# Minibinder design against a type II toxin-antitoxin system VapC family toxin from the TACK group

Target sequence: MARCREIVLDSSVVVKWFSAEIKSDEALKLLDSYTEGSNALTVSEILFCEVGNALRYKPDYDAQKWKTALAQLYNLHMNVTHLNQDIILRAGEIAYDGKITFYDALPVAIAEHKKTVCITADEETQYKKLQPKGYPIELL

Starting binder sequence: SSERARERLRRMEAGNARFTRYMESEIRRAEEDGDEEMAEELRGDLEMFREIFAQVLKPRLKKIEQ

Predicted structure:
């Protein structure tokens, strides 16, 4: 049995590590599994932009907290997937098929490319749009 | 595994040390330039960096040491 599986994370999961929200406890269990060596965590290279944008509008964040939280996100040393042409064009196909944003399709395209799953906390605009179509997506 | 967990801890601690050394160097540079407002801002940044690590990451890493 493989105890170290690769899991692709949508930004909606990562944001919950740095902002106390519904399902933050579940999201932190994934961080636990990463630090314990049970899972490998993989993200898109635009993940940092997505998290940066999400935290920008959190009421408990200011410029100092924002930049230091992002510095600690980089310090996790998760696997960062470069967005080559194959991944980009595939994400576009998924976005049109599922009627979701291009950005929401990217982690799913990465999960397909790596033959693993994407975990998301976005039930309505991502998970429910893609899961019935057989895409490799799981809800947090 | 225990081996992967130790490697991840080592990398995060090394990253903290590198960031700390970088920030301390920037603080010294600001002090040498006489820019105490910048030096104080940078000290605050370093303290916040440590606080976020202590709140978010360090509890996860403590489990690895045992």
């Amino acid at each position: 049995m493989a105890r170290c599986r690769e899991i692709v994370l949508d930004s909606s999961v990562v944001v919950k590590w740095f902002s106390a929200e519904i399902k933050s406890d579940e999201a932190l269990k994934l961080l636990d599994s990463y630090t314990e060596g049970s899972n490998a965590l993989t993200v898109s290279e635009i993940l940092f932009c997505e998290v940066g944008n999400a935290l920008r509008y959190k009421p408990d964040y200011d410029a100092q907290k924002w930049k230091t939280a992002l510095a600690q996100l980089y310090n996790l040393h998760m696997n960062v997937t470069h967005l080559n042409q194959d991944i980009i064009l595939r994400a576009g196909e998924i976005a049109y098929d599922g009627k979701i944003t291009f950005y929401d399709a990217l982690p799913v395209a990465i999960a397909e490319h790596k033959k693993t799953v994407c975990i998301t906390a976005d039930e309505e605009t991502q998970y429910k749009k893609l899961q019935p179509k057989g895409y490799p997506i799981e809800l947090l | 595994s225990s081996e992967r967990a130790r490697e991840r801890l080592r990398r995060m601690e090394a990253g903290n040390a590198r960031f700390t050394r970088y920030m301390e160097s920037e603080i010294r540079r600001a002090e040498e330039d006489g820019d105490e407002e910048m030096a104080e801002e940078l000290r605050g940044d370093l303290e916040m960096f440590r606080e976020i690590f202590a709140q978010v990451l360090k509890p996860r890493l403590k489990k690895i040491e045992q």

All structures and binding outcomes described here were predicted computationally rather than measured.

## p.Met12Ile, p.Asp45Ala and p.Gln55Arg

Together, p.Met12Ile, p.Asp45Ala and p.Gln55Arg improved predicted binding over the starting design, and this candidate became the parent, the basis for further changes. In the binder's first helix, Ile12 kept methionine's contacts with target Asn75 and Leu76 but lost Tyr34. In the second, Ala45 rested against target Gln64 and Lys65, giving up aspartate's hydrogen bond to Gln64 and salt bridge to Lys67. Arg55 reached target Leu28, whereas glutamine had lacked a stable partner.

The binder also shifted: its N-terminal end lost contacts with target Cys4 and Gly37, while its Phe19 and Met38 met target Thr68 and Gln64, respectively. No single change could be credited.

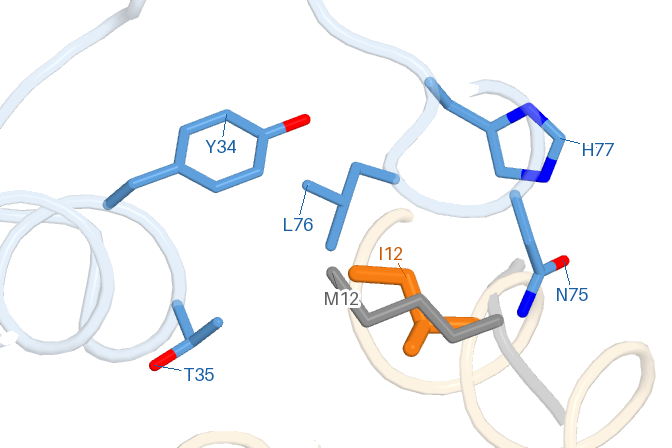
Binder p.Met12Ile near target Tyr34, Asn75 and Leu76, with the old side chain gray, the new one orange and target residues blue. Each close-up shows one of several predicted models, with close polar atoms joined by dashes; the text counts only contacts that most of the models share.

## p.Met48Trp and p.Arg55Glu

The pair p.Met48Trp and p.Arg55Glu was predicted to destabilize the complex, so the parent was kept. In the second helix, Met48 had lain against target Tyr61, Lys65, Thr68 and Ala69, and tryptophan lost Lys65. Glu55 no longer reached target Leu28, and binder Ile52 parted from target Phe18 and Gln72. The rigid indole may have fitted less well than flexible methionine, although the charge reversal at 55 could also have contributed.

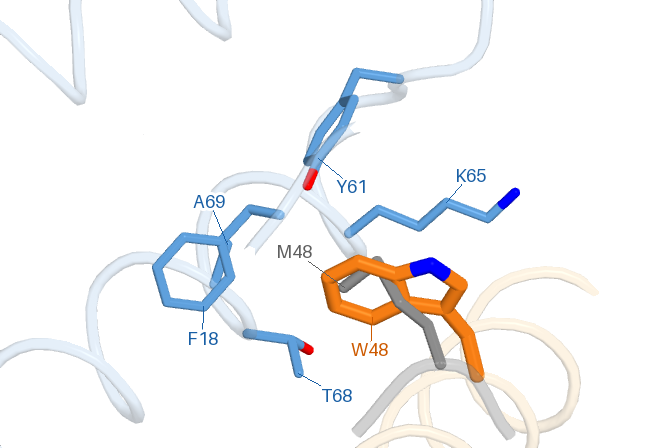
Binder p.Met48Trp among target Phe18, Tyr61, Lys65, Thr68 and Ala69.

## p.Ala5Lys and p.Arg55Phe

With p.Ala5Lys and p.Arg55Phe, predicted binding fell sharply, and both were discarded. In the parent, first-helix Ala5 had grazed target Glu36 and Gly37, and Arg55 had touched target Leu28. The candidate could not be placed reliably on the target, leaving no new contacts to explain the loss.

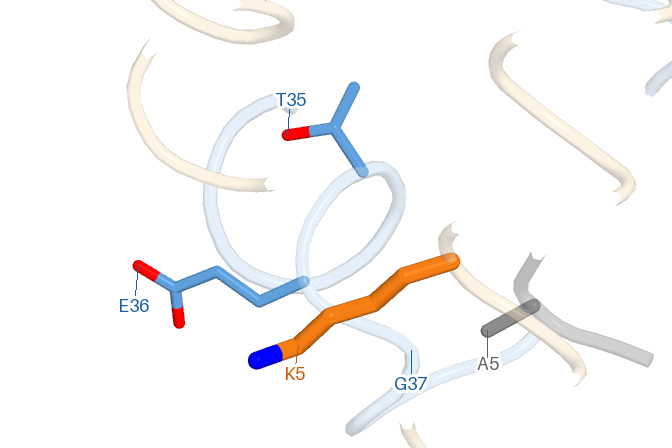
Binder p.Ala5Lys beside target Thr35, Glu36 and Gly37.

## p.Gly15His

On its own, p.Gly15His had a strongly negative predicted effect and was rejected. Gly15, in the first helix, had just brushed target Asn75, and histidine yielded no dependable binding arrangement. There was probably too little room there for an imidazole ring.

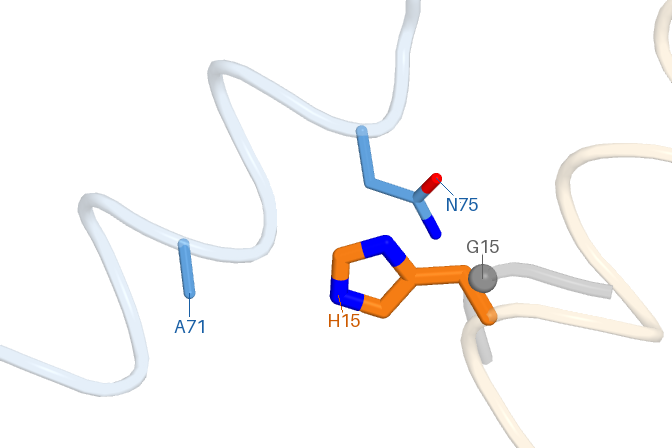
Binder p.Gly15His near target Ala71 and Asn75.

## p.Gly44Leu, p.Val56His and p.Pro59Gly

After the second-helix changes p.Gly44Leu, p.Val56His and p.Pro59Gly, the modelled interface deteriorated severely, and the parent stayed. Gly44 had skimmed target Lys65, Val56 had sat against target Leu31 and Thr35, and Pro59 had lacked a consistent partner. Crowding at 44 or a polar ring at a hydrophobic contact might have been responsible, but the candidate's placement was too uncertain to tell.

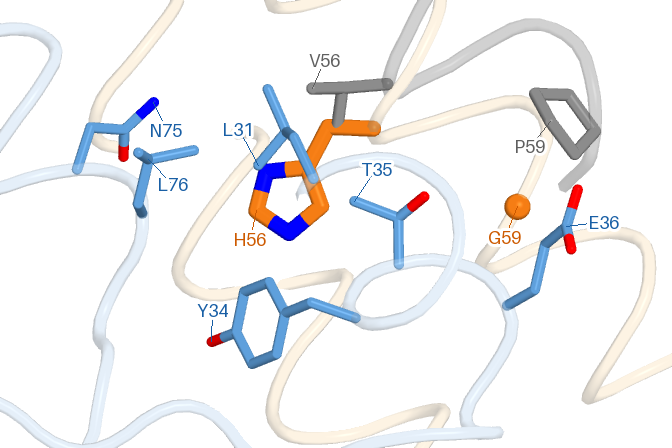
Binder p.Val56His and p.Pro59Gly near target Leu31, Thr35 and Glu36.

## p.Phe19Glu and p.Met38Tyr

Combining p.Phe19Glu with p.Met38Tyr left predicted binding essentially unchanged, and neither was adopted. First-helix Phe19 had covered target Thr68 and Ala71, whereas glutamate only grazed Ala71. Second-helix Tyr38 kept methionine's contact with target Gln64, while binder Met48 lost target Thr68. Either the lost contacts mattered little or the tyrosine compensated.

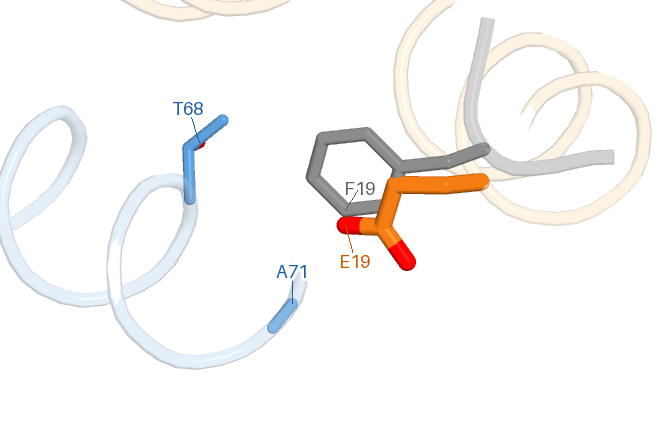
Binder p.Phe19Glu beside target Thr68 and Ala71.

## p.Leu9Val and p.Met48Glu

The candidate carrying p.Leu9Val and p.Met48Glu showed reduced predicted binding and was dropped. In the first helix, the shorter Val9 lost leucine's contact with target Thr35. Glu48 formed a salt bridge with target Lys65 but gave up Tyr61, Thr68 and Ala69. The binder moved, restoring its Arg4 contacts with target Cys4 and Gly37 while pulling its Phe19 and Met38 off target Thr68 and Gln64. The ion pair apparently could not make up for the packing lost across these sites.

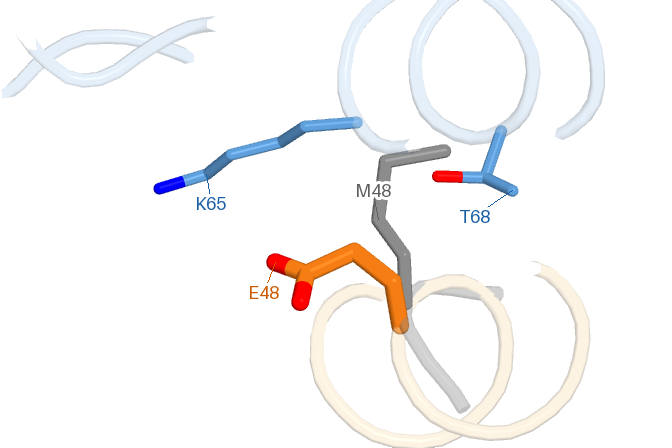
Binder p.Met48Glu near target Lys65 and Thr68, with the old binder superimposed on the new pose.

## p.Phe19Tyr

The single change p.Phe19Tyr was predicted to stabilize the complex and was carried forward. Like phenylalanine, Tyr19 lay against target Thr68 and Ala71, so the contacts did not explain the gain. Its hydroxyl may have suited the partly polar surroundings, though no new hydrogen bond to the target appeared.

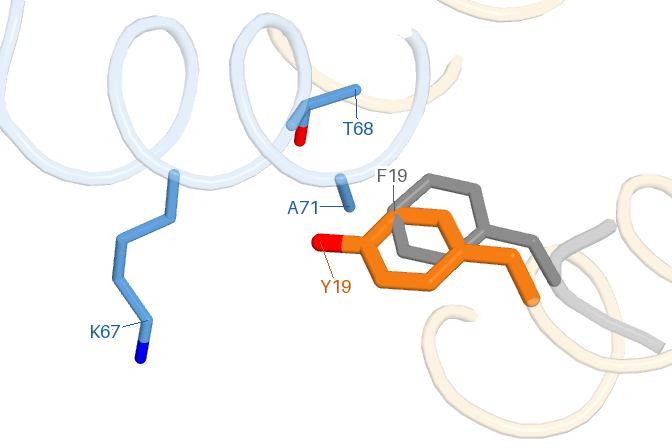
Binder p.Phe19Tyr alongside target Lys67, Thr68 and Ala71.

## p.Arg11Lys

For p.Arg11Lys, the predicted effect was neutral, and the parent retained arginine. Both long, basic side chains reached from the first helix to target His77, which probably made them interchangeable.

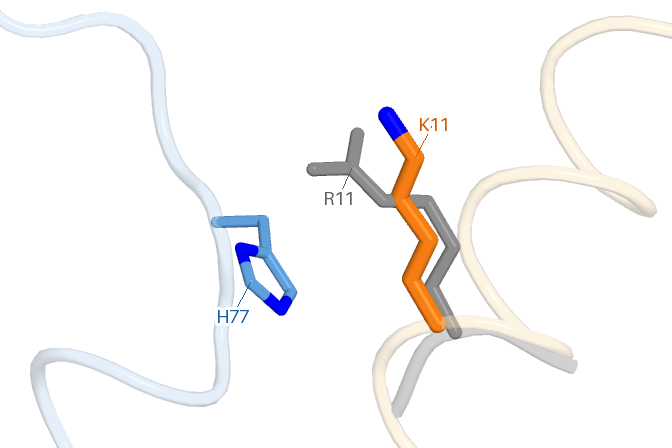
Binder p.Arg11Lys next to target His77.

## p.Arg11Leu, p.Glu41Ala and p.Phe49Trp

Introducing p.Arg11Leu, p.Glu41Ala and p.Phe49Trp made little difference to predicted binding, and none was kept. Leu11 still touched target His77, suggesting that this contact needed no charge. In the second helix, Ala41 stayed against target Gln64 but lost glutamate's contact with the like-charged Asp62. Trp49 retained phenylalanine's contacts with target Thr68 and Gln72, without the backbone hydrogen bond to Gln72. Gains and losses may have cancelled.

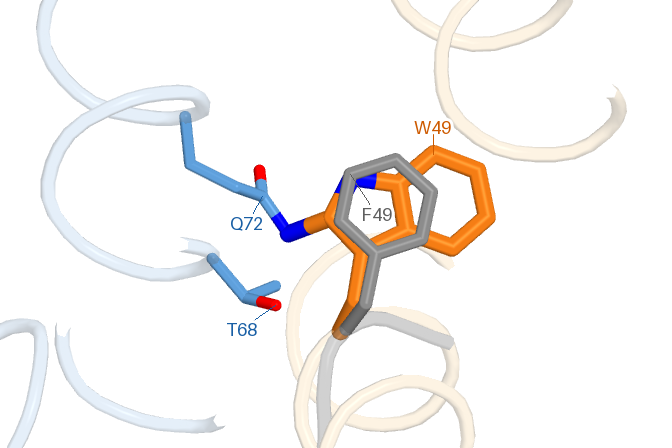
Binder p.Phe49Trp near target Thr68 and Gln72.

## p.Glu41Gln and p.Val56Ile

With p.Glu41Gln and p.Val56Ile, the modelled interface neither improved nor deteriorated appreciably, so the parent stood. Gln41 still met target Asp62 and Gln64 without placing a negative charge beside the aspartate. Ile56 kept valine's contact with target Thr35 but lost Leu31. Any benefit from relieving the repulsion was apparently small or offset.

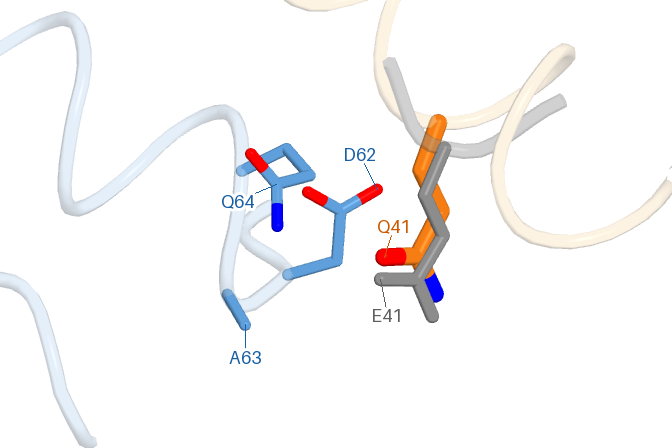
Binder p.Glu41Gln beside target Asp62, Ala63 and Gln64.

## p.Pro59Arg

The change p.Pro59Arg left predicted binding about level and was not retained. Late in the second helix, proline had lightly touched target Glu36, while arginine found no lasting partner. Binder Phe49 also lost its backbone hydrogen bond to target Gln72, at no evident cost.

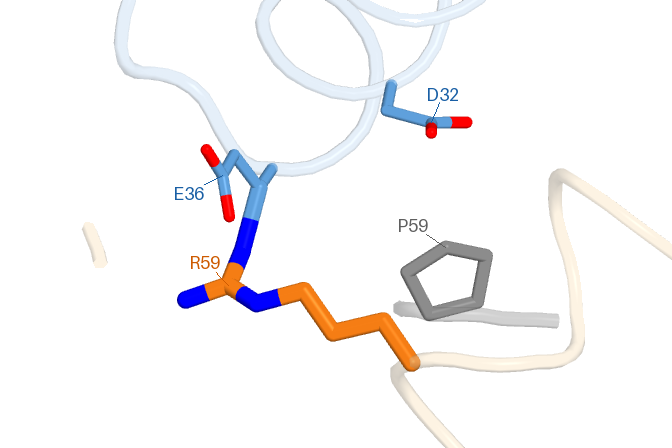
Binder p.Pro59Arg with target Asp32 and Glu36.

## p.Met23Leu and p.Leu61Glu

For p.Met23Leu with p.Leu61Glu, the predicted effect was positive, and the candidate became the parent. First-helix residue 23 only brushed target Thr68 before and after, and second-helix residue 61 had no stable target contact in either form. The contacts therefore offered no explanation. An effect on the binder's own fold was possible, since leucine packs well between helices and glutamate suits exposed helical sites.

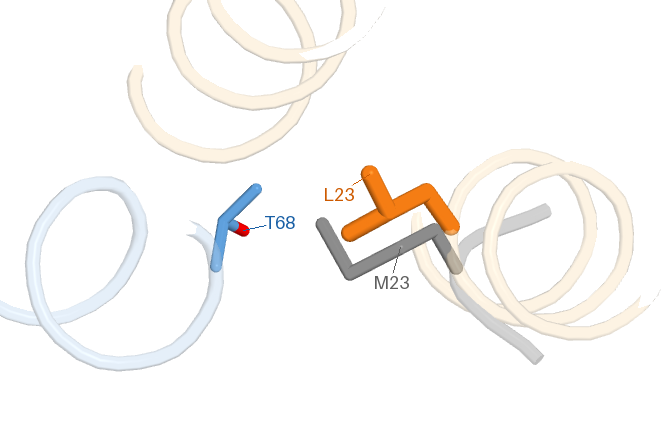
Binder p.Met23Leu near target Thr68.

## p.Ala5Leu and p.Phe49Met

When p.Ala5Leu and p.Phe49Met were combined, the modelled interface improved, and both entered the parent. Leu5 settled against target Gly37, which alanine had scarcely reached. Met49 kept phenylalanine's contacts with target Thr68 and Gln72 but lost the backbone hydrogen bond to Gln72.

Elsewhere, binder Arg55 gained a salt bridge with target Asp32, binder Val56 gained contact with target Thr35, and binder Arg8 lost its hydrogen bond to the backbone of target Tyr34. Flexible methionine may have let the second helix seat better, but its contribution was not separated from that of Leu5.

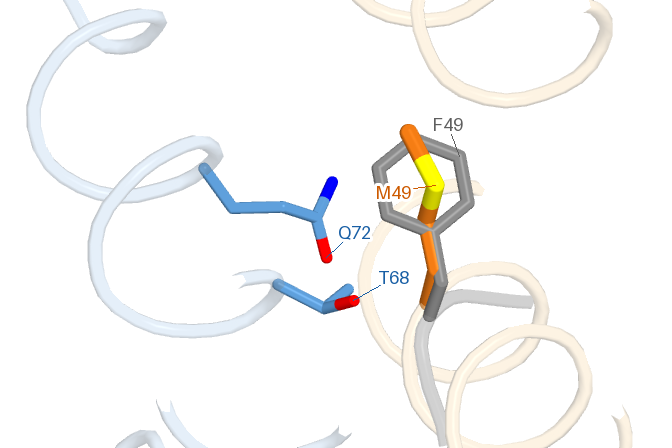
Binder p.Phe49Met beside target Thr68 and Gln72.

## p.Met49Trp and p.Arg60Ala

The changes p.Met49Trp and p.Arg60Ala reduced predicted binding and were set aside. Trp49 added target Ala71 to methionine's contacts and restored the backbone hydrogen bond to Gln72, while binder Arg8 regained its bond to the backbone of target Tyr34. Second-helix residue 60 made no persistent target contact as arginine or alanine. The added contacts did not account for the decline.

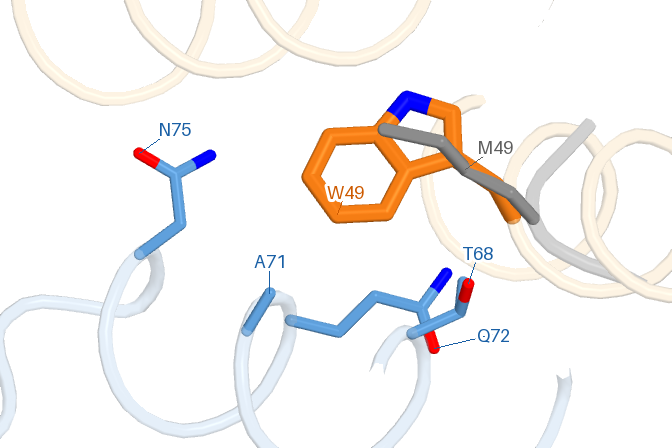
Binder p.Met49Trp among target Thr68, Ala71, Gln72 and Asn75.

## p.Gly44Asp, p.Met49Trp and p.Pro59Arg

The combination of p.Gly44Asp, p.Met49Trp and p.Pro59Arg was predicted to destabilize the complex, leaving the parent in place. Binder Trp49 and Arg8 made the same gains as in the preceding candidate. Asp44 lost glycine's faint contact with target Lys65, and Arg59 lost proline's with target Thr35 and Glu36. Binder Ala45 moved from target Lys65 to Thr68, binder Met48 lost target Tyr61, and binder Val56 gained a backbone hydrogen bond to target Thr35.

Tryptophan was a plausible shared cause of both declines, though it was never tested alone. Its earlier neutral result had been against phenylalanine, so both aromatics may have fitted less well than methionine.

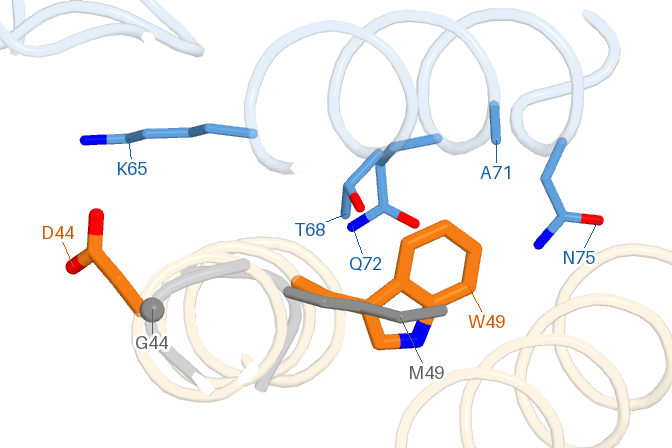
Binder p.Met49Trp and p.Gly44Asp near target Lys65, Thr68, Ala71 and Gln72.

## Final design and what the predictions favored

The best design carried p.Ala5Leu, p.Met12Ile, p.Phe19Tyr, p.Met23Leu, p.Asp45Ala, p.Phe49Met, p.Gln55Arg and p.Leu61Glu. Its predicted binding was far better than the starting design's, and its interface was modelled with confidence.

Final binder sequence: SSERLRERLRRIEAGNARYTRYLESEIRRAEEDGDEEMAEELRGALEMMREIFARVLKPREKKIEQ

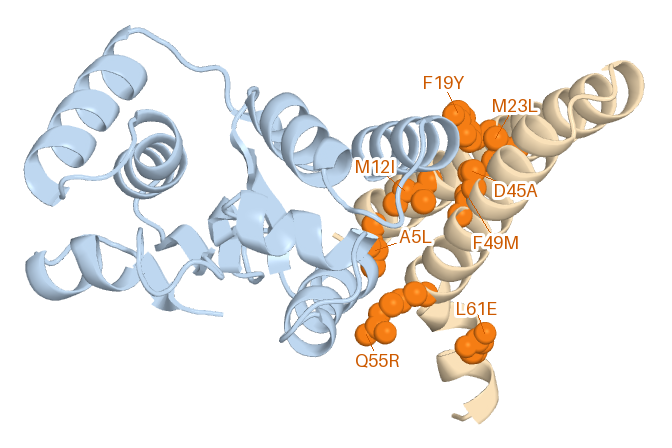
The final complex, with the target pale blue, the binder pale orange and side chains differing from the start as orange spheres.

The predictions favored two helices presenting mostly uncharged side chains to the target stretch from Tyr61 to Leu76. At the center, flexible Met48 spanned target Tyr61, Lys65, Thr68 and Ala69, and Met49 met target Thr68 and Gln72. Binder Met38, Leu42 and the small Ala45 gathered around target Gln64, while Ile12 touched target Asn75 and Leu76. Tyr19, against target Thr68 and Ala71, was the only improvement isolated as a single change.

Aliphatic binder residues extended the interface: Leu5 to target Gly37, Leu9 to Thr35, Ile52 to Phe18, and Val56 to Leu31 and Thr35. Arginine suited position 55, combining contact with target Leu28 and a salt bridge to Asp32. Binder Arg8 and Arg11 hydrogen-bonded to target Tyr34 and His77, although position 11 tolerated substitutes, as did 41 and 59.

The clearest thing to avoid was histidine in place of binder Gly15. On the weaker evidence of combined changes, the predictions also disfavored tryptophan or glutamate at 48, tryptophan in place of Met49, leucine or aspartate at 44, and glutamate or phenylalanine at 55.